Designing a nanobody against a Leptospira STAS domain protein

Our target was a STAS domain-containing protein from Leptospira, possibly a single domain of it, with this sequence: MVVSFDEVAFEELKSVLALVFYQFNLHVKINLSRVKILPLPVAMKLLSFGFDLRLKSRTLVIEGASVSFKKLIRFYRMDRAILIL

The site lay mainly along a helix and the neighbouring N-terminal strand, a surface that mixed hydrophobic and charged side chains.

The binder was a nanobody, which began as follows: QVQLQESGGGLVQAGGSLRLSCAASGSDISNKIVGWYRQAPGKQREFVAISAGESYYAAGSVKGRFTISRDNAKNTVYLQMNSLEPEDTAVYYCNVWIGDSRYWGQGTQVTVSA

The two are predicted to dock like this:
Amino acid sequence: MVVSFDEVAFEELKSVLALVFYQFNLHVKINLSRVKILPLPVAMKLLSFGFDLRLKSRTLVIEGASVSFKKLIRFYRMDRAILIL
Amino acid sequence: QVQLQESGGGLVQAGGSLRLSCAASGSDISNKIVGWYRQAPGKQREFVAISAGESYYAAGSVKGRFTISRDNAKNTVYLQMNSLEPEDTAVYYCNVWIGDSRYWGQGTQVTVSA
Repeated sequence: MVVSFDEVAFEELKSVLALVFYQFNLHVKINLSRVKILPLPVAMKLLSFGFDLRLKSRTLVIEGASVSFKKLIRFYRMDRAILIL
Repeated sequence: QVQLQESGGGLVQAGGSLRLSCAASGSDISNKIVGWYRQAPGKQREFVAISAGESYYAAGSVKGRFTISRDNAKNTVYLQMNSLEPEDTAVYYCNVWIGDSRYWGQGTQVTVSA
């Protein structure tokens, strides 16, 4: 399933991810192509969500990841768990 | 063509209640994520609540006062707003995620007087 954002508020993100995780049993693509700034707490929540999905044999796919977010994924060694488009 | 139409806004005294409707056409939204947002003059749009299926989450500022329900036969999502406060005054919007896109309604004005 696909969820896209223009701007990301942390409270909105937590709620969307919870719905996506518990109400659906699908692989998840998150489109960040329109997001100009990805705050660190939001980026860390997305990493955590990738871990949670992988434990359920589901994959997190990120489209439009910023350079800084890609570096964060590699720093935490999530580059094999989270598919970057 | 997906279209969303909000309705049910108006003027209400503090402590009062309103129920907003988000009616969809052009797509069945019963299995989609539908959200409610609001924008007060001079402020950025604010997350209010979000739902899928029979579950929902509300922002901390409205938790316990606002709830979401659905009527899938009418392809409509409701925002029940109770214990309204002047700070709740805003244009309220619904949206839905379909594919890679978010579709937005035109908004309905809610004004809460002291």

All structures and outcomes here came from computed assessments of the interface, and none was checked by experiment. Residues are numbered sequentially along each chain, without an antibody scheme. A script chose the substitutions, and each candidate was made from and compared with the best design so far, which I will call the template.

Candidate 1 had glycine in place of Ser101, a CDR3 residue that only grazed the target's Ser4. Predicted affinity was about the same, and the template stayed. The glycine made no lasting contact. The binder's Arg45 gained a salt bridge to target Asp6, while its Asp100 lost hydrogen bonds to Ser4 and Asn31 but escaped the like charge of Glu63. These changes may have cancelled out.

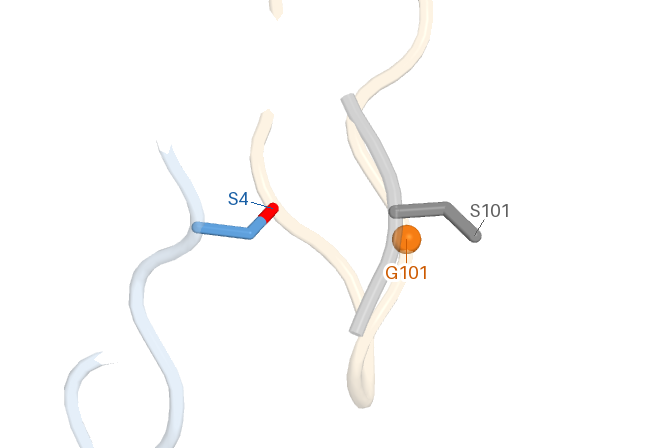
Glycine in place of Ser101 near target Ser4, with the old side chain gray, the new one orange and target residues blue. The close-ups each come from a single predicted structure, whose polar contacts are dashed; the description keeps to bonds found in a majority of the models.

Candidate 2 put arginine in place of Ser55, which hydrogen-bonded from CDR2 to the target's Gln23. Predicted affinity was higher, and this became the template. The arginine lay against target Leu19, Tyr22 and Gln23, and the binder's Ile33 in CDR1 also reached Leu19. Arginine's long stem can cover hydrophobic surface, which probably outweighed the lost hydrogen bond.

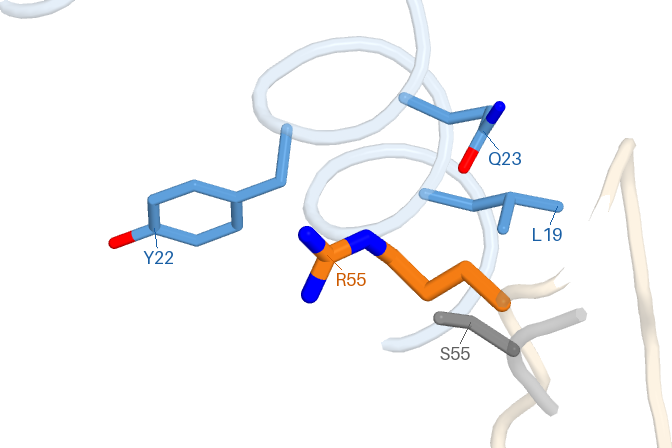
Arginine in place of Ser55, with target Leu19, Tyr22 and Gln23.

Candidate 3 carried threonine in place of Gly99, a CDR3 residue just within reach of the target's Val2. With predicted affinity essentially unchanged, the substitution was not kept. Threonine likewise only brushed Val2, so its extra atoms apparently found little to engage.

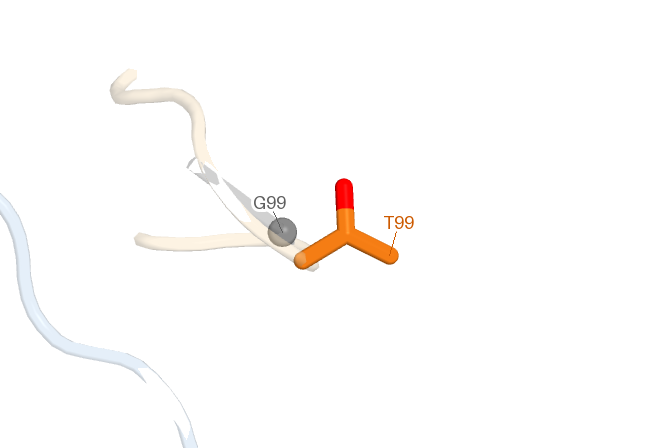
Threonine in place of Gly99, with no target residue near enough to draw.

Candidate 4 combined tyrosine in place of Ile50 with asparagine in place of Ala52, both in CDR2. The isoleucine had rested on the target's Ser15, Val16 and Leu19, and the alanine on Leu19 and Phe24. Predicted affinity was far lower, and the pair was dropped. No reliable binding arrangement emerged. A bulky ring and a polar amide may have suited this close, largely hydrophobic contact poorly, but we cannot separate their effects.

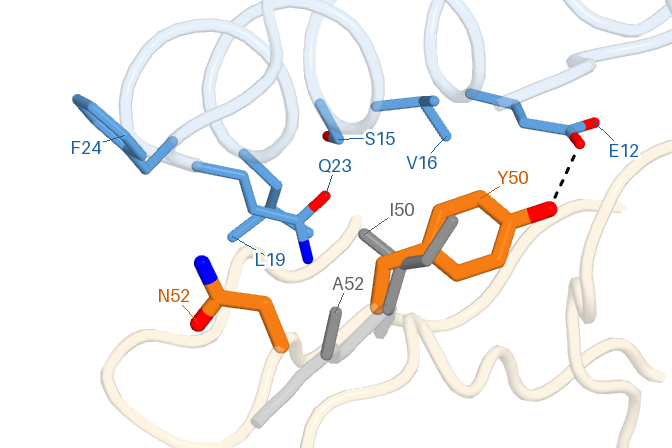
Tyrosine in place of Ile50 and asparagine in place of Ala52, with target residues including Ser15, Val16, Leu19 and Phe24.

Candidate 5 brought threonine in place of Ala52 and tryptophan in place of Asp100. The alanine sat against target Leu19 and Phe24. The aspartate, in CDR3, formed a salt bridge with Lys29 and hydrogen bonds with Ser4 and Asn31, close to Glu63. The result was a much lower predicted affinity, so the template stood. The complex could not be modelled with confidence, and crowding at either position or loss of the salt bridge could have been responsible.

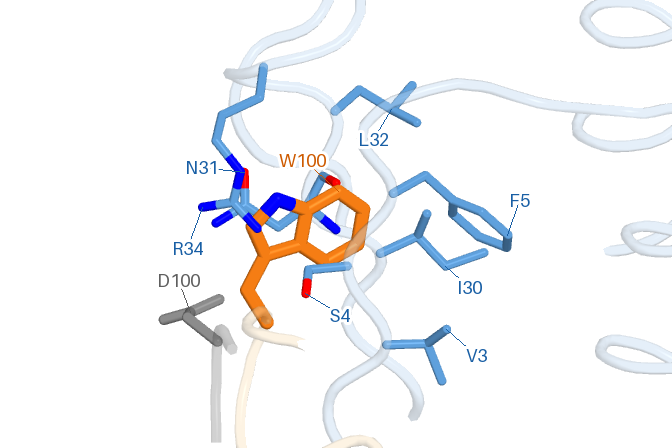
Tryptophan in place of Asp100, laid onto the earlier design's pose, with target residues including Ser4, Phe5, Asn31 and Arg34.

Candidate 6 had valine in place of Ile50, the CDR2 residue lying on the target's Ser15, Val16 and Leu19. Predicted affinity came out higher, and Val50 joined Arg55 in the template. Valine kept the same partners, although the binder's Ile33 lost touch with Leu19. The contacts did not explain the gain, but perhaps the shorter side chain sat more comfortably against the helix.

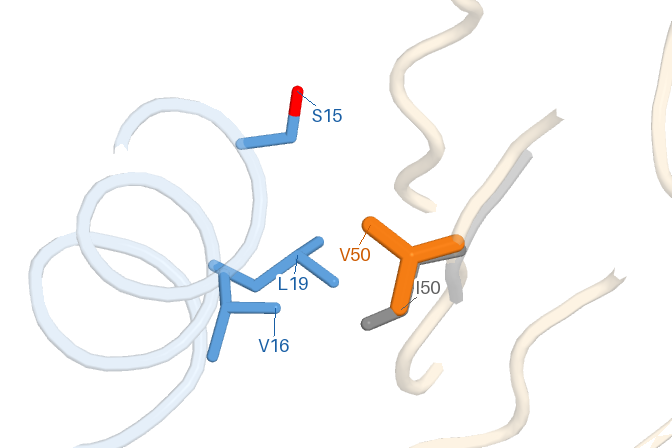
Valine in place of Ile50, with target Ser15, Val16 and Leu19.

Candidate 7 put tyrosine in place of Ala52, which in this template touched the target's Leu19, Gln23 and Phe24. Predicted affinity was lower, and alanine stayed. Tyrosine kept Leu19 and Gln23 and reached Met1, but gave up Phe24. The binder's Ile33 also lost Phe24, and its Arg55 lost Leu19, suggesting that the large ring disturbed its neighbours' packing.

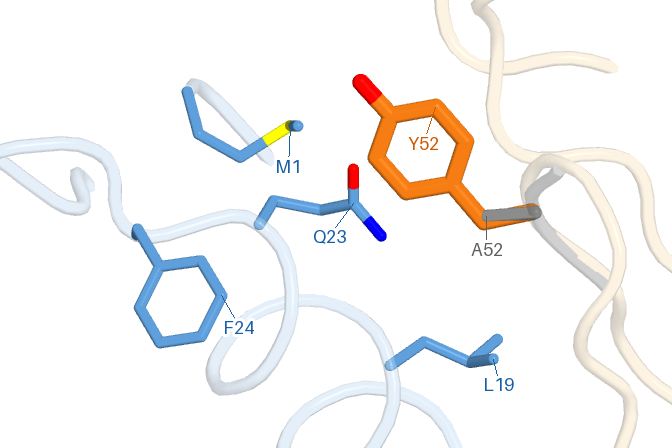
Tyrosine in place of Ala52, with target Met1, Leu19, Gln23 and Phe24.

Candidate 8 carried glycine in place of Asp100. The aspartate paired with target Lys29 near Glu63, hydrogen-bonded to Asn31, and made backbone hydrogen bonds to Ser4 and Arg34. Predicted affinity hardly moved, and the template was retained. Glycine kept only the bond to Ser4. Elsewhere, the binder's Arg55 gained a hydrogen bond to Gln23 and its Trp97 reached Val16, while its Phe47 left Ser15. Repulsion from Glu63 may have offset much of what the aspartate offered.

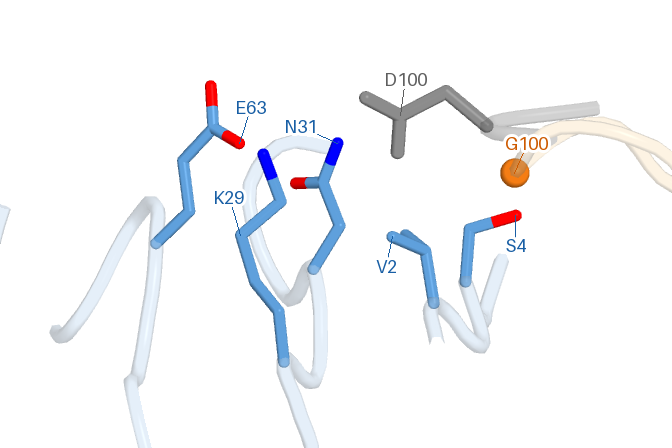
Glycine in place of Asp100, with target Val2, Ser4, Lys29, Asn31 and Glu63.

Candidate 9 had tyrosine in place of Trp97, a CDR3 residue that lay over the target's Val3 and Ser4 and hydrogen-bonded to the Ser4 backbone. Predicted affinity was far lower, so tryptophan remained. Tyrosine held on to Val3 alone. Although both residues are aromatic, the smaller ring apparently could not reproduce the indole's breadth or the placement of its hydrogen-bond donor.

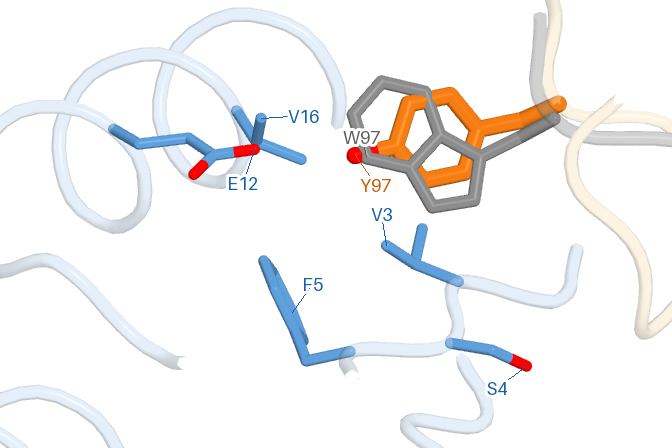
Tyrosine in place of Trp97, with target Val3, Ser4, Phe5, Glu12 and Val16.

Candidate 10 introduced proline in place of Ala52, where CDR2 met the target's Leu19, Gln23 and Phe24. It was set aside with a much lower predicted affinity. There was no trustworthy structure from which to read contacts. Proline restricts the backbone and removes its amide hydrogen, so it may have distorted this part of CDR2.

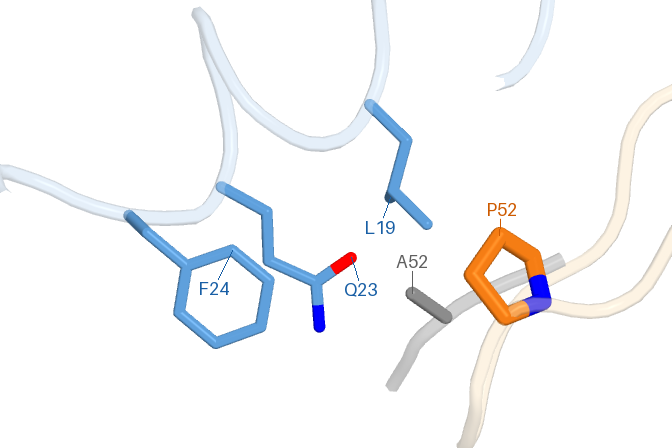
Proline in place of Ala52, with target Leu19, Gln23 and Phe24.

Candidate 11 paired tyrosine in place of Ala52 with glycine in place of Arg55. Both old residues touched target Leu19 and Gln23, with alanine also on Phe24 and arginine on Tyr22. Predicted affinity was far lower, and neither was kept. Tyrosine retained alanine's partners, but glycine scarcely reached Leu19, and the binder's Ile33 lost Phe24. The drop exceeded that for tyrosine alone, which suggests that arginine's packing mattered.

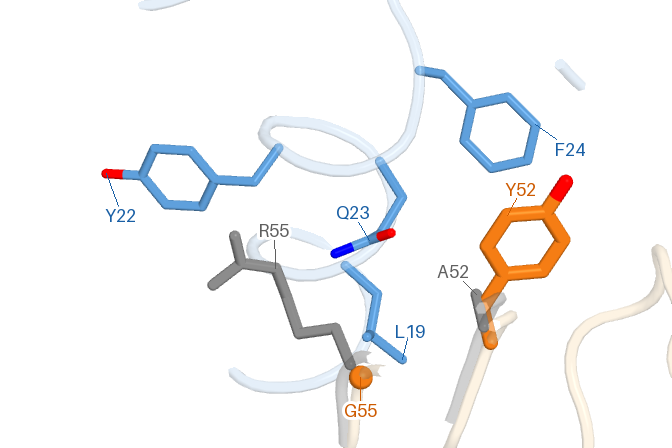
Tyrosine in place of Ala52 and glycine in place of Arg55, with target Leu19, Tyr22, Gln23 and Phe24.

Candidate 12 had leucine in place of Ala52, which touched target Leu19, Gln23 and Phe24, and serine in place of Asp100, whose partners included Ser4, Lys29 and Asn31. A lower predicted affinity left the template as it was. Leucine exchanged Phe24 for Val20, and serine merely skimmed Ser4. The binder's Ile33 and Trp97 gained Val16, but Ile33 lost Phe24, Phe47 lost Ser15 and Arg55 lost Leu19. The resemblance to candidate 7 pointed to crowding at position 52, though serine may have contributed.

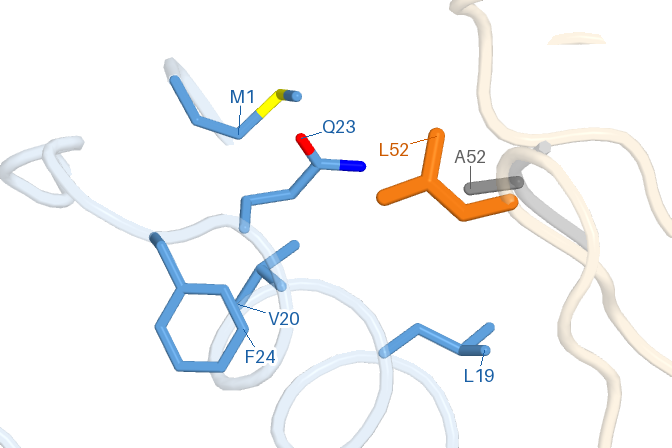
Leucine in place of Ala52, with target Met1, Leu19, Val20, Gln23 and Phe24.

Candidate 13 combined glutamate in place of Asp100 with glycine in place of Ser101. The aspartate bonded to target Ser4, Lys29, Asn31 and Arg34, while the serine just brushed Ser4. Predicted affinity was higher, and both entered the template. Glutamate kept the Lys29 salt bridge, still near Glu63, and lost the hydrogen bonds but settled against Val2. Glycine alone had made little difference on an earlier template, so glutamate's longer reach may have helped, possibly aided by a more flexible neighbour.

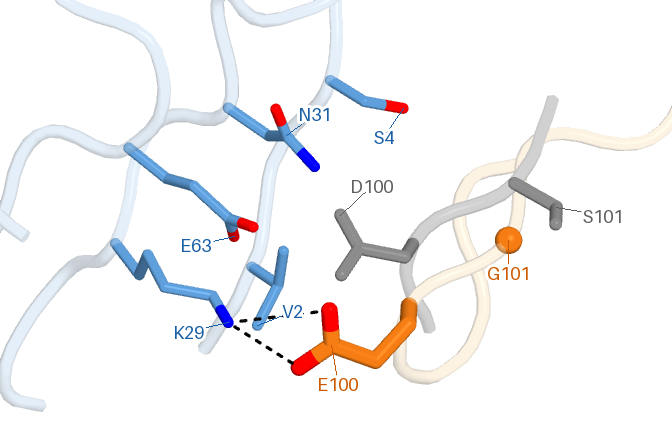
Glutamate in place of Asp100 and glycine in place of Ser101, with target Val2, Ser4, Lys29, Asn31 and Glu63.

Candidate 14 put isoleucine in place of Val50, which contacted the target's Ser15, Val16 and Leu19. Predicted affinity was lower, and valine stayed. Isoleucine touched Ser15 and Leu19 but no longer Val16. This outcome agreed with candidate 6, and together they suggested that even one extra carbon fitted less well here.

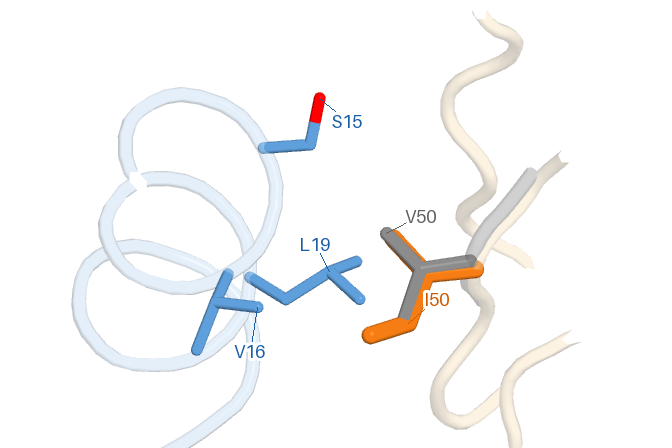
Isoleucine in place of Val50, with target Ser15, Val16 and Leu19.

Candidate 15 carried tyrosine in place of Arg102, the CDR3 residue that formed a salt bridge with the target's Glu12. Predicted affinity ended up far lower, and arginine was retained. The nanobody could not be placed with any certainty. Neutral tyrosine cannot balance a glutamate's charge, so losing that pairing was a likely cause.

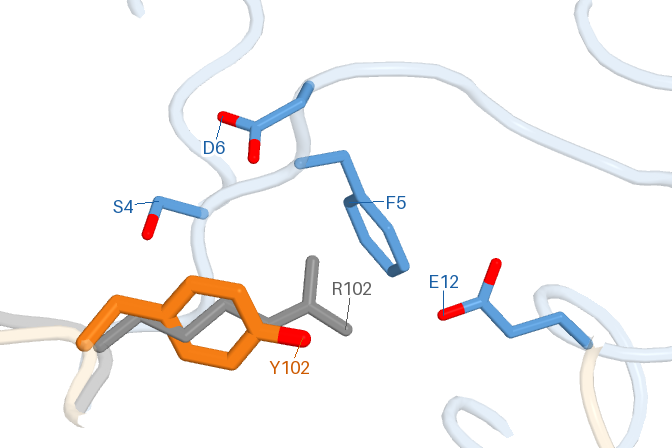
Tyrosine in place of Arg102, laid onto the earlier design's pose, with target Ser4, Phe5, Asp6 and Glu12.

Candidate 16 had serine in place of Ala58 and tyrosine in place of Trp97. The alanine, in CDR2, lightly touched target Glu11, while the tryptophan covered Val3 and bonded to the Ser4 backbone. Predicted affinity was much lower, and both were discarded. Serine remained marginal, and tyrosine kept Val3 but hydrogen-bonded to Glu12 instead. The binder's Glu54 and Glu100 gained backbone hydrogen bonds to Gln23 and Ser4 respectively, and its Phe47 lost Ser15. Given candidate 9, losing the tryptophan was probably the main cost.

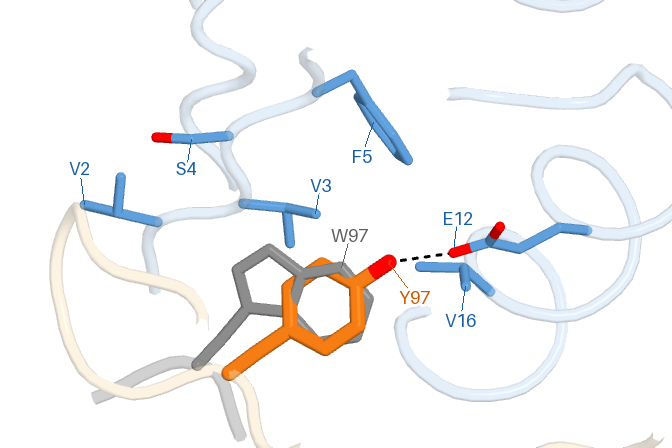
Tyrosine in place of Trp97, with target residues including Val3, Ser4, Glu12 and Val16.

The best design overall was candidate 13, which carried Val50, Arg55, Glu100 and Gly101. Its predicted affinity was far higher than that of the starting nanobody, and its interface was modelled with confidence.

Its sequence was: QVQLQESGGGLVQAGGSLRLSCAASGSDISNKIVGWYRQAPGKQREFVAVSAGERYYAAGSVKGRFTISRDNAKNTVYLQMNSLEPEDTAVYYCNVWIGEGRYWGQGTQVTVSA

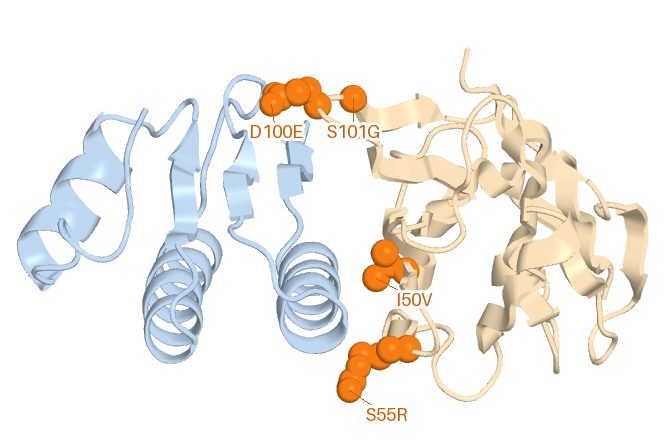
The whole final complex, with the target pale blue, the binder pale orange and the side chains that differ from the start as orange spheres.

So what did this target want from a binder? Along the helix around its Leu19, the predictions favored small hydrophobic side chains at binder positions 50 and 52, valine and alanine, with a long arginine at 55 stretching to target Tyr22 and Gln23. The binder's Ile33, Tyr37, Phe47, Tyr57 and Gly60 supplied further contacts, but were never varied.

In CDR3, the predictions favored tryptophan at 97, covering target Val3 and bonding to the Ser4 backbone, and a positively charged arginine at 102 facing target Glu12. Positions 99 to 101 were more forgiving, and did best with glutamate at 100, reaching target Val2 and Lys29, together with glycine at 101. The changes to avoid, on these predictions, were extra bulk at 50 or 52, proline at 52, a very short residue at 55, and tyrosine in place of either Trp97 or Arg102.